User: The target is an Immunity 53 family protein from Verrucomicrobiales.

Target sequence: MNAPNPPASDSTVDFSDLIAWYQSHCDDSWEHQYGVRLETLDNPGWLLTVDLIHTELEGHPMAPLQEGINPAGKPLAPRWLHCYVSENQFRGACDPTQVARLFREFDRFRRAALAL

Starting minibinder: QDYLELKLPSGDVLTAYDPSKPKNDPDAPGLPELSDPEDGIYIVPVGDDIVLLIYKEDGRLRIELAPRSRVEQ

Reply: All structures and binding changes here are computed predictions, not measurements.

User: I'm tempted to drop the binder variant with E to S at position 5, P to K at position 9 and L to H at position 65. E5 pairs with target S11 and V13, P9 touches target S16 and I19, and L65 nestles among target F15, I19, Y22 and V36. Would I miss a better binder?

Reply: No, predicted binding falls sharply, and no reliable pose emerges. Polar histidine may suit that hydrophobic patch poorly, though no mutation is isolated.

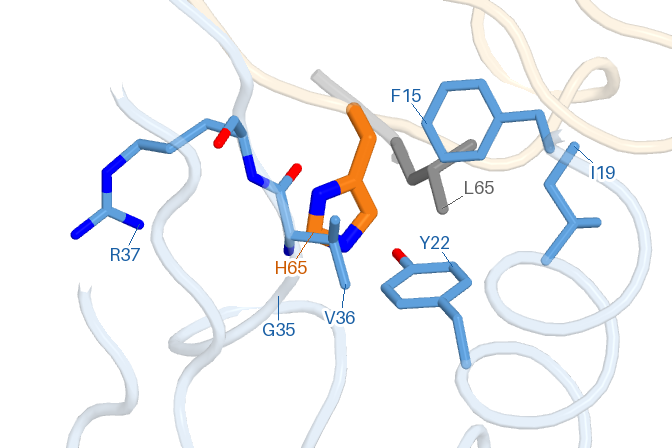
L to H at position 65, overlaid on the earlier pose, with the old side chain gray, the new orange, and target F15, I19, Y22 and V36 blue. In every panel, a dashed line is a polar contact in that particular model; a bond that most other predictions lack is treated as absent in the text.

User: Categorise the effect on affinity of P to Q at position 9, D to Q at position 48, E to L at position 64 and P to V at position 67. The originals contact target S16 and I19, Q23 (faintly), R37, and E31 and H32, respectively.

Reply: Strongly affinity-reducing, as modelled. The binder cannot be placed confidently. Losing two prolines may loosen it, and leucine cannot complement target R37's charge.

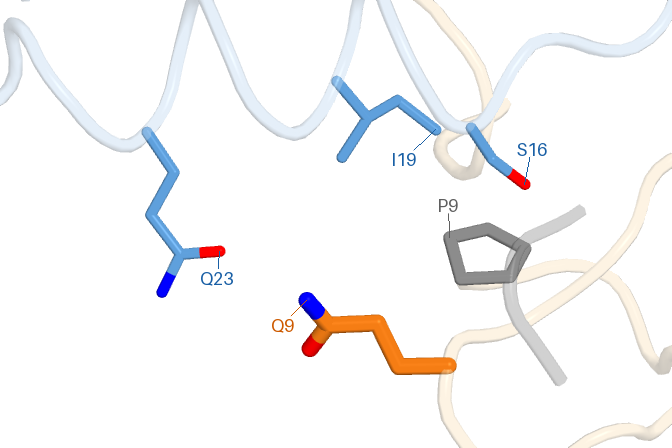
P to Q at position 9, overlaid on the earlier pose near target S16 and I19.

User: Estimate the effect of K to N at position 7, I to K at position 63 and S to Q at position 69. K7 pairs with target V13 and F15, I63 pairs and packs with target L38, and S69 grazes target H32.

Reply: It likely impairs binding greatly. No dependable pose is predicted, perhaps because lysine brings charge against hydrophobic target L38.

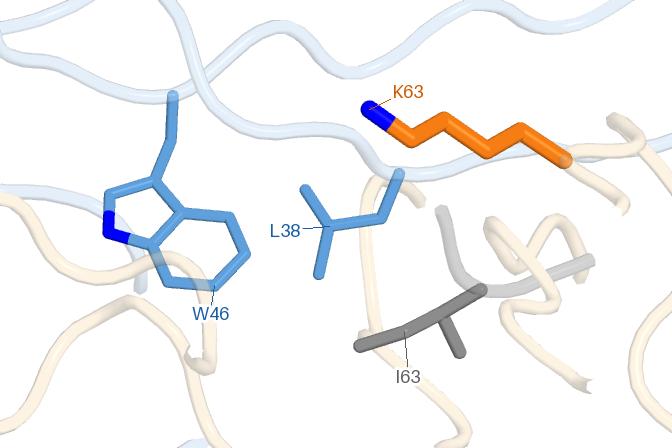
I to K at position 63, overlaid on the earlier pose near target L38 and W46.

User: Would I lose a better binder by skipping K to I at position 7, I to H at position 50 and P to Y at position 67? K7 rests on target D14, I50 on target Y22 and Q23, and P67 on target E31 and H32.

Reply: No, computed binding is far weaker. I7 keeps the backbone pairing and H50 hydrogen-bonds to target Q23, but Y67 loses target H32. Removing a positive charge beside target D14, or hydrophobic packing at binder position 50, may outweigh the new bond.

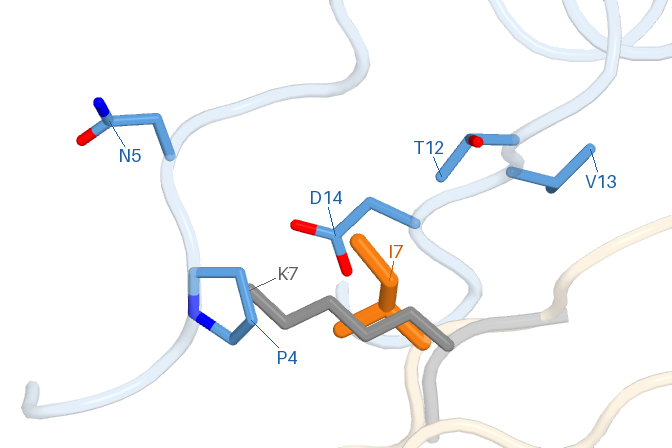
K to I at position 7, with target T12, V13 and D14.

User: Categorise L to I at position 6, L to V at position 61, I to R at position 63 and P to Y at position 67. These strand residues touch target V13 and F15, T40 and W46, L38, and E31 and H32, respectively.

Reply: Predicted to be strongly affinity-reducing, with no trustworthy pose. A charge facing target L38 is again a suspect.

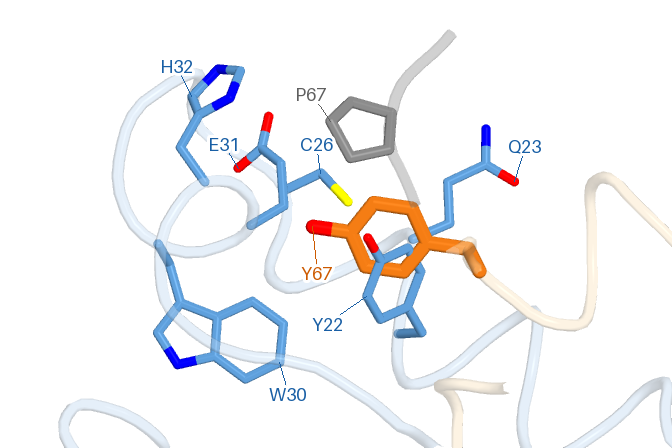
P to Y at position 67, overlaid on the earlier pose near target Y22, E31 and H32.

User: Estimate how binding responds to L to V at position 4, E to I at position 5 and D to K at position 12. L4 lies against target W46 and V99, E5 hydrogen-bonds to target T12, and D12 has no steady contact.

Reply: It is predicted to improve, making this the running best, with all three mutations carried forward. V4 adds target V13, while I5 packs against target T12 and keeps pairing with V13, though hydrogen bonds to S11 and T12 disappear. Beta-branched residues favor strands and may steady this pairing, but individual credit is unclear.

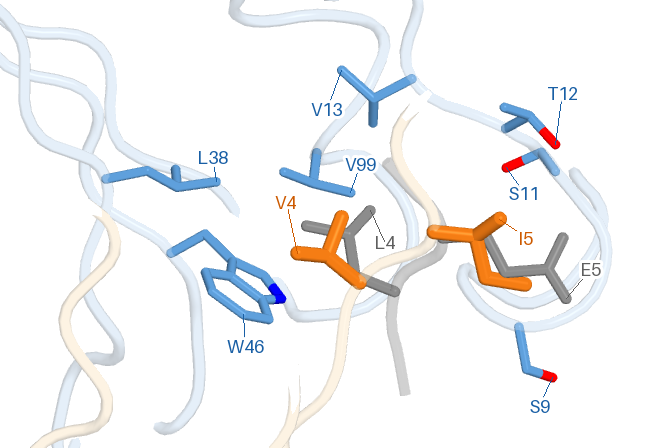
L to V at position 4 and E to I at position 5, with target T12, V13, W46 and V99.

User: I'm inclined to discard L to V at position 34, Y to K at position 42 and G to R at position 47. Only G47 reaches the target, brushing Q23. Would I miss an improvement?

Reply: No, predicted binding is about the same, so the running best stays. R47 hydrogen-bonds to target Q23, possibly gaining little over bonding with water.

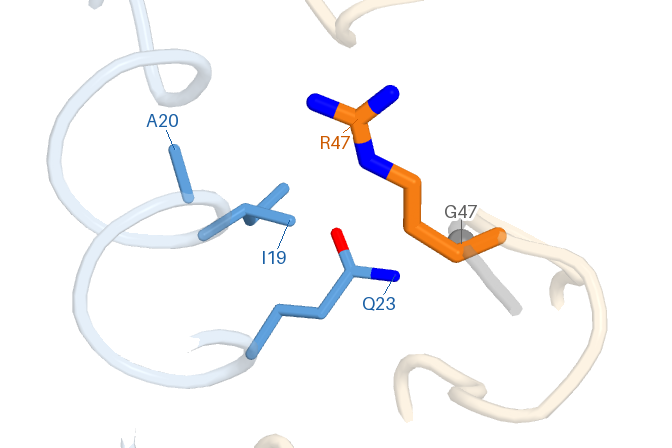
G to R at position 47, with target I19, A20 and Q23.

User: Categorise L to Y at position 8, S to E at position 20, I to V at position 43 and D to E at position 48. L8 grazes target S16 and I19, D48's backbone bonds to target Q23, and the others lack steady contacts.

Reply: Affinity-reducing in the prediction. Those contacts persist, and binder K7 gains target T12, so the interface doesn't explain the decline.

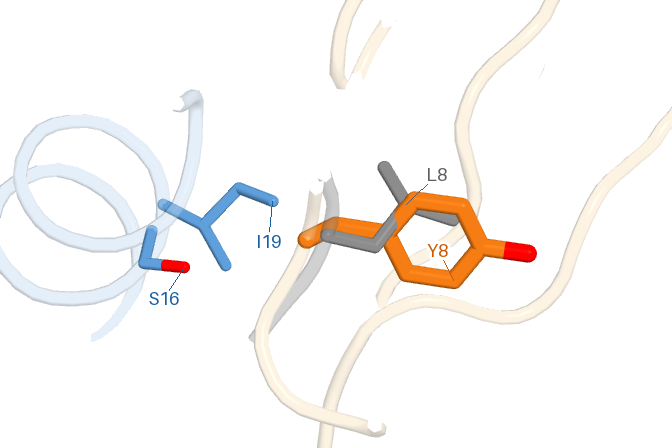
L to Y at position 8, with target S16 and I19.

User: Estimate the effect of I to Y at position 5, I to S at position 50, R to W at position 62 and P to Y at position 67. On the target, I5 touches T12, I50 covers Y22, Q23 and C26, R62 salt-bridges E39, and P67 meets E31 and H32.

Reply: Binding is expected to suffer greatly. Y5 still pairs with the target and Y67 bonds to target Y22, but S50 retains only target Q23, and W62 merely rests against target E39. The lost packing and salt bridge may be responsible.

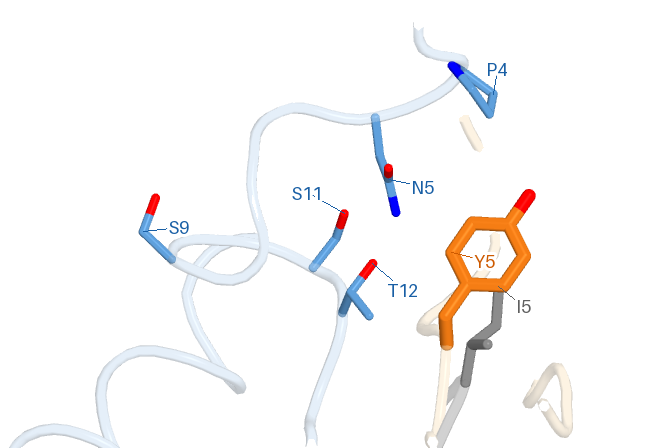
I to Y at position 5, with target S11 and T12.

User: Would dropping Q to N at position 1, P to V at position 22 and E to D at position 38 cost me a better binder? None of these loop residues contacts the target steadily.

Reply: No, modelled binding is about level, and nothing is carried forward. N1 hydrogen-bonds to target S9, S11, W46 and P96, but bonds from a flexible terminus may be worth little.

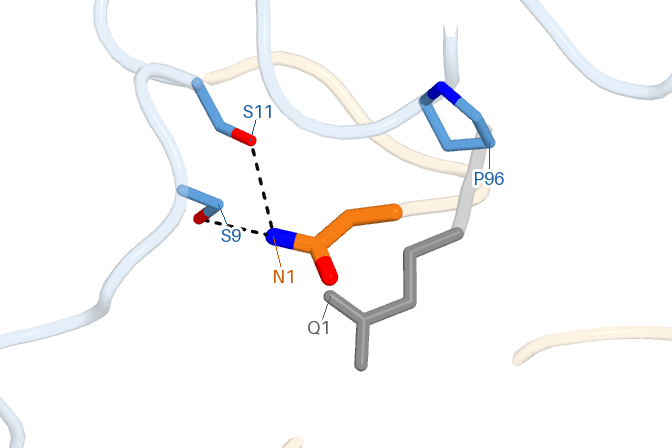
Q to N at position 1, with the old binder overlaid on the new pose near target S9, S11 and P96.

User: Categorise Y to F at position 3, K to W at position 7, R to E at position 60 and L to A at position 61. On the target, Y3 grazes W46, K7 touches D14, R60 skims E39 through D42, and L61 pairs with T40.

Reply: Affinity-reducing, as computed. W7 and A61 keep their backbone bonds. E60 bonds to target T40 but sits near target D42, so charge repulsion plausibly contributes.

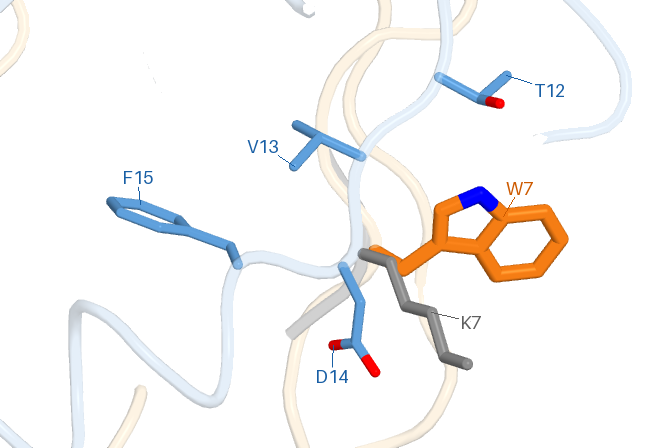
K to W at position 7, with target V13, D14 and F15.

User: Estimate the effect of Q to N at position 1, P to I at position 32, E to R at position 33 and E to D at position 38. All lack lasting target contacts.

Reply: Predicted binding improves, and this becomes the running best. N1 only brushes target W46 and P96, and binder K7 shifts from target D14 to T12, hardly explaining the gain. Binder N1 and D38 appeared in a neutral variant, so I32 or R33 may help indirectly, perhaps by stabilising their strand.

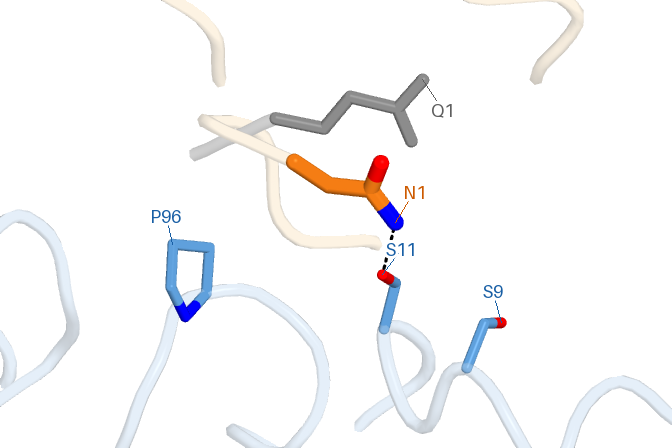
Q to N at position 1, with the old binder superposed on the new pose beside target S9, S11 and P96.

User: Would I miss a better binder by omitting D to E at position 2, I to E at position 5, L to S at position 6 and L to Y at position 61? On the target, D2 grazes W46, I5 pairs with S11 and V13, L6 touches F15, and L61 pairs with T40.

Reply: No, expected binding drops steeply, without a convincing pose. The starting binder docks with E5, so I suspect lost hydrophobic packing at S6 or crowding by Y61.

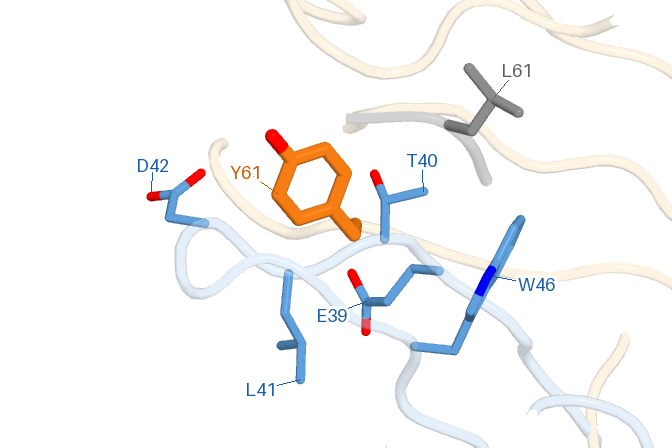
L to Y at position 61, overlaid on the earlier pose near target T40 and W46.

User: Categorise N to Q at position 1, V to P at position 4 and P to E at position 9. N1 brushes target W46 and P96, V4 contacts target V13, W46 and V99, and P9 meets target S16 and I19.

Reply: Strongly affinity-reducing in the model. The pose shifts, all three positions lose contact, and binder I5 and K7 lose backbone bonds. Proline at position 4 probably distorts the pairing strand.

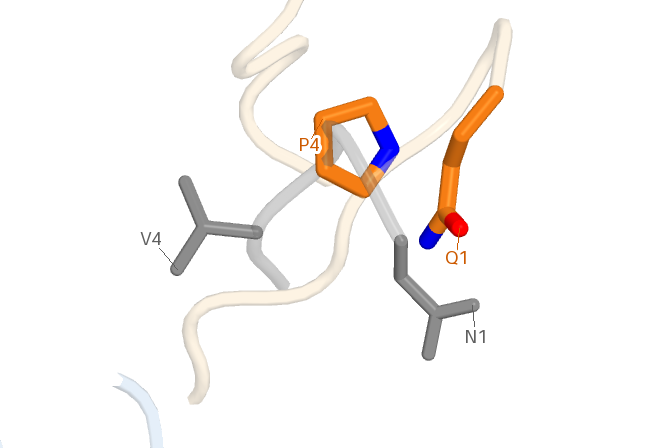
V to P at position 4 and N to Q at position 1, with the old binder overlaid on the new pose.

User: Estimate the effect of A to L at position 28, L to V at position 34 and G to R at position 47. Only G47 makes contact, lightly, with target Q23.

Reply: Predicted binding is roughly maintained, so the running best stands. R47 again bonds to target Q23 without evident benefit.

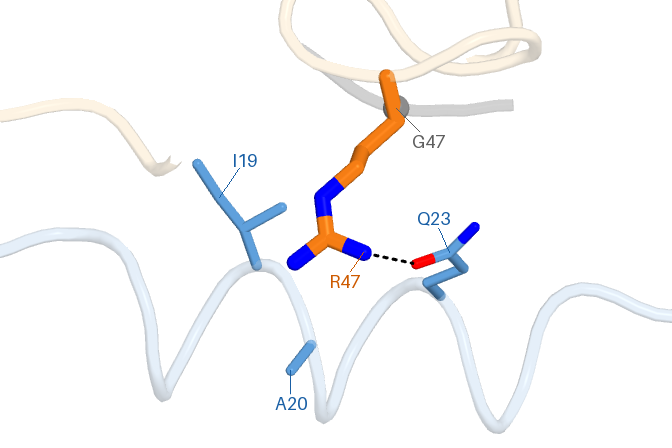
G to R at position 47, beside target I19 and Q23.

User: I'm tempted to skip T to L at position 15, L to V at position 34 and D to A at position 36, all without steady target contacts. Would I overlook a better binder?

Reply: No, computed binding barely changes, and these mutations are left behind. The new residues also stay off the interface, which may explain it, although binder V4 gains target L38 and binder L6 gains target V13.

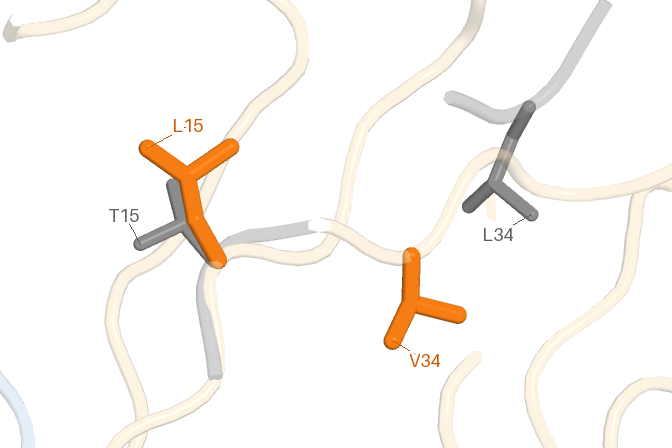
T to L at position 15 and L to V at position 34.

User: Categorise L to W at position 6, L to W at position 65 and S to H at position 69. Both leucines touch target F15, L65 also meets target I19, Y22 and V36, and S69 grazes target H32.

Reply: Predicted to be strongly affinity-reducing. W6 adds target L38, and W65 reaches target L18 and F103 but loses I19. Binder V4 and P67 also lose packing, suggesting that the bulky rings disturb the surrounding fit.

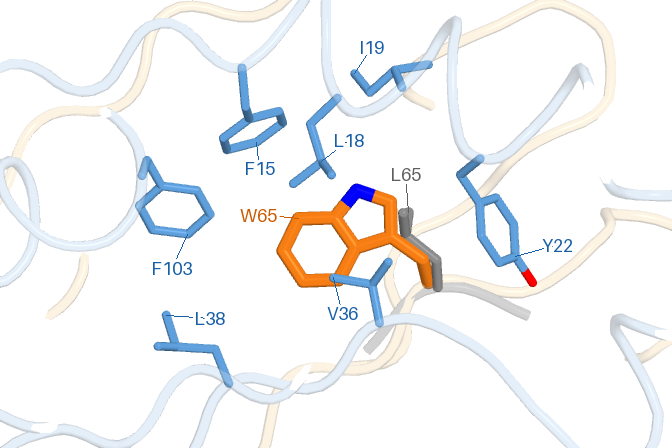
L to W at position 65, with target F15, L18, Y22 and F103.

User: Estimate the effect of K to M at position 7, L to F at position 8 and L to M at position 61. K7 pairs with target V13 and F15, L8 skims target F15 and S16, and L61 pairs with target T40.

Reply: Modelled binding is greatly impaired. F8 packs against target F15 and M61 adds target W46, but the binder moves and M7 loses the backbone pairing, touching target P6 instead. Extra packing apparently cannot replace that pairing.

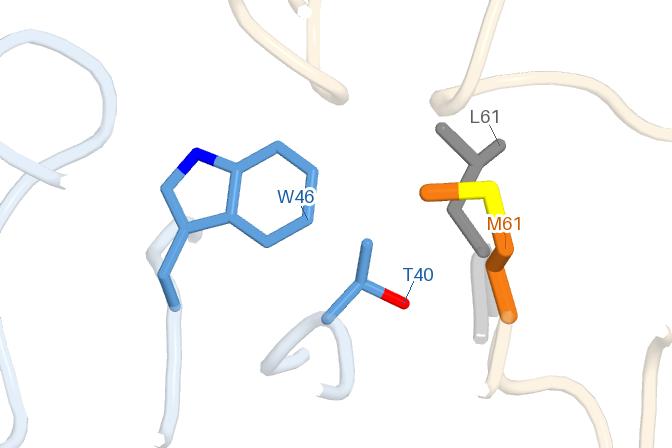
L to M at position 61, with target T40 and W46.

User: Would dropping L to W at position 6, L to Q at position 52 and R to T at position 62 forfeit a better binder? Both leucines contact target F15, and R62 salt-bridges target E39 near target R37.

Reply: No, predicted binding declines sharply. W6 keeps target F15, Q52 scarcely reaches it, and T62 trades the salt bridge for contact with target R37. The pose shifts and binder K7 unpairs, possibly because packing around target F15 is disrupted.

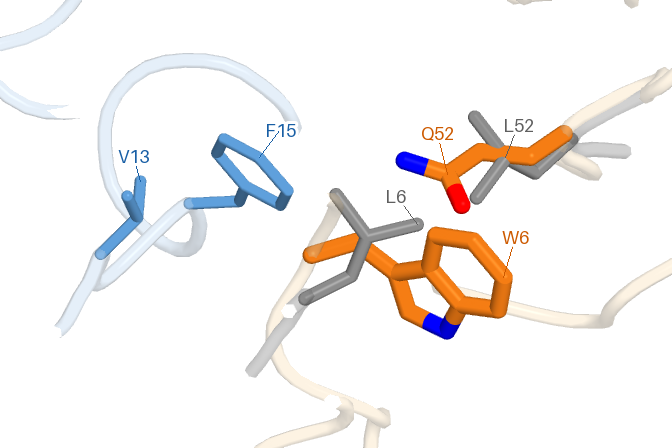
L to W at position 6 and L to Q at position 52, with target V13 and F15.

User: Which design is best overall, and what does this target want?

Reply: The best predicted binder carries N1, V4, I5, K12, I32, R33 and D38: NDYVILKLPSGKVLTAYDPSKPKNDPDAPGLIRLSDPDDGIYIVPVGDDIVLLIYKEDGRLRIELAPRSRVEQ

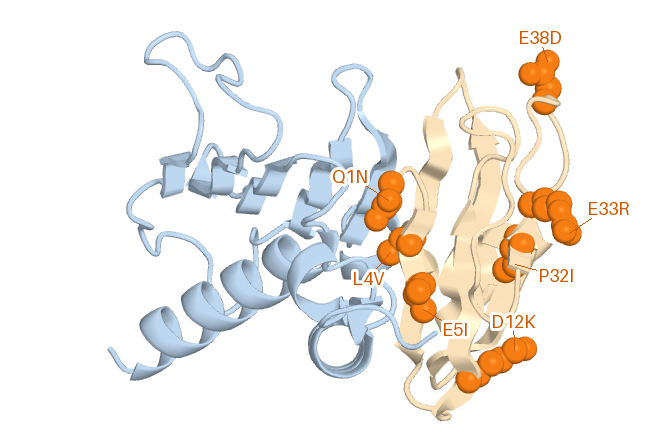
The final complex, with the target pale blue, the binder pale orange and side chains changed from the start as orange spheres.

The predictions favor two paired binder strands: positions 5 and 7 bond to the backbone of target S11, V13 and F15, and positions 61, 63 and 65 to target T40, L38 and V36. Beta-branched V4 and I5 suit the first strand.

They also favor moderately sized hydrophobic side chains: binder L6, L52 and L65 around target F15, I63 against target L38, and I50 against target Y22. At the edges, binder P9 and P67 supply packing, while R60 and R62 complement target D42 and E39.

They disfavor polar residues or tryptophan in the hydrophobic patch, proline at binder position 4 and negative charge near target D42, and extra peripheral hydrogen bonds bring no clear gain. Because the mutations come in groups, these individual preferences remain inferences.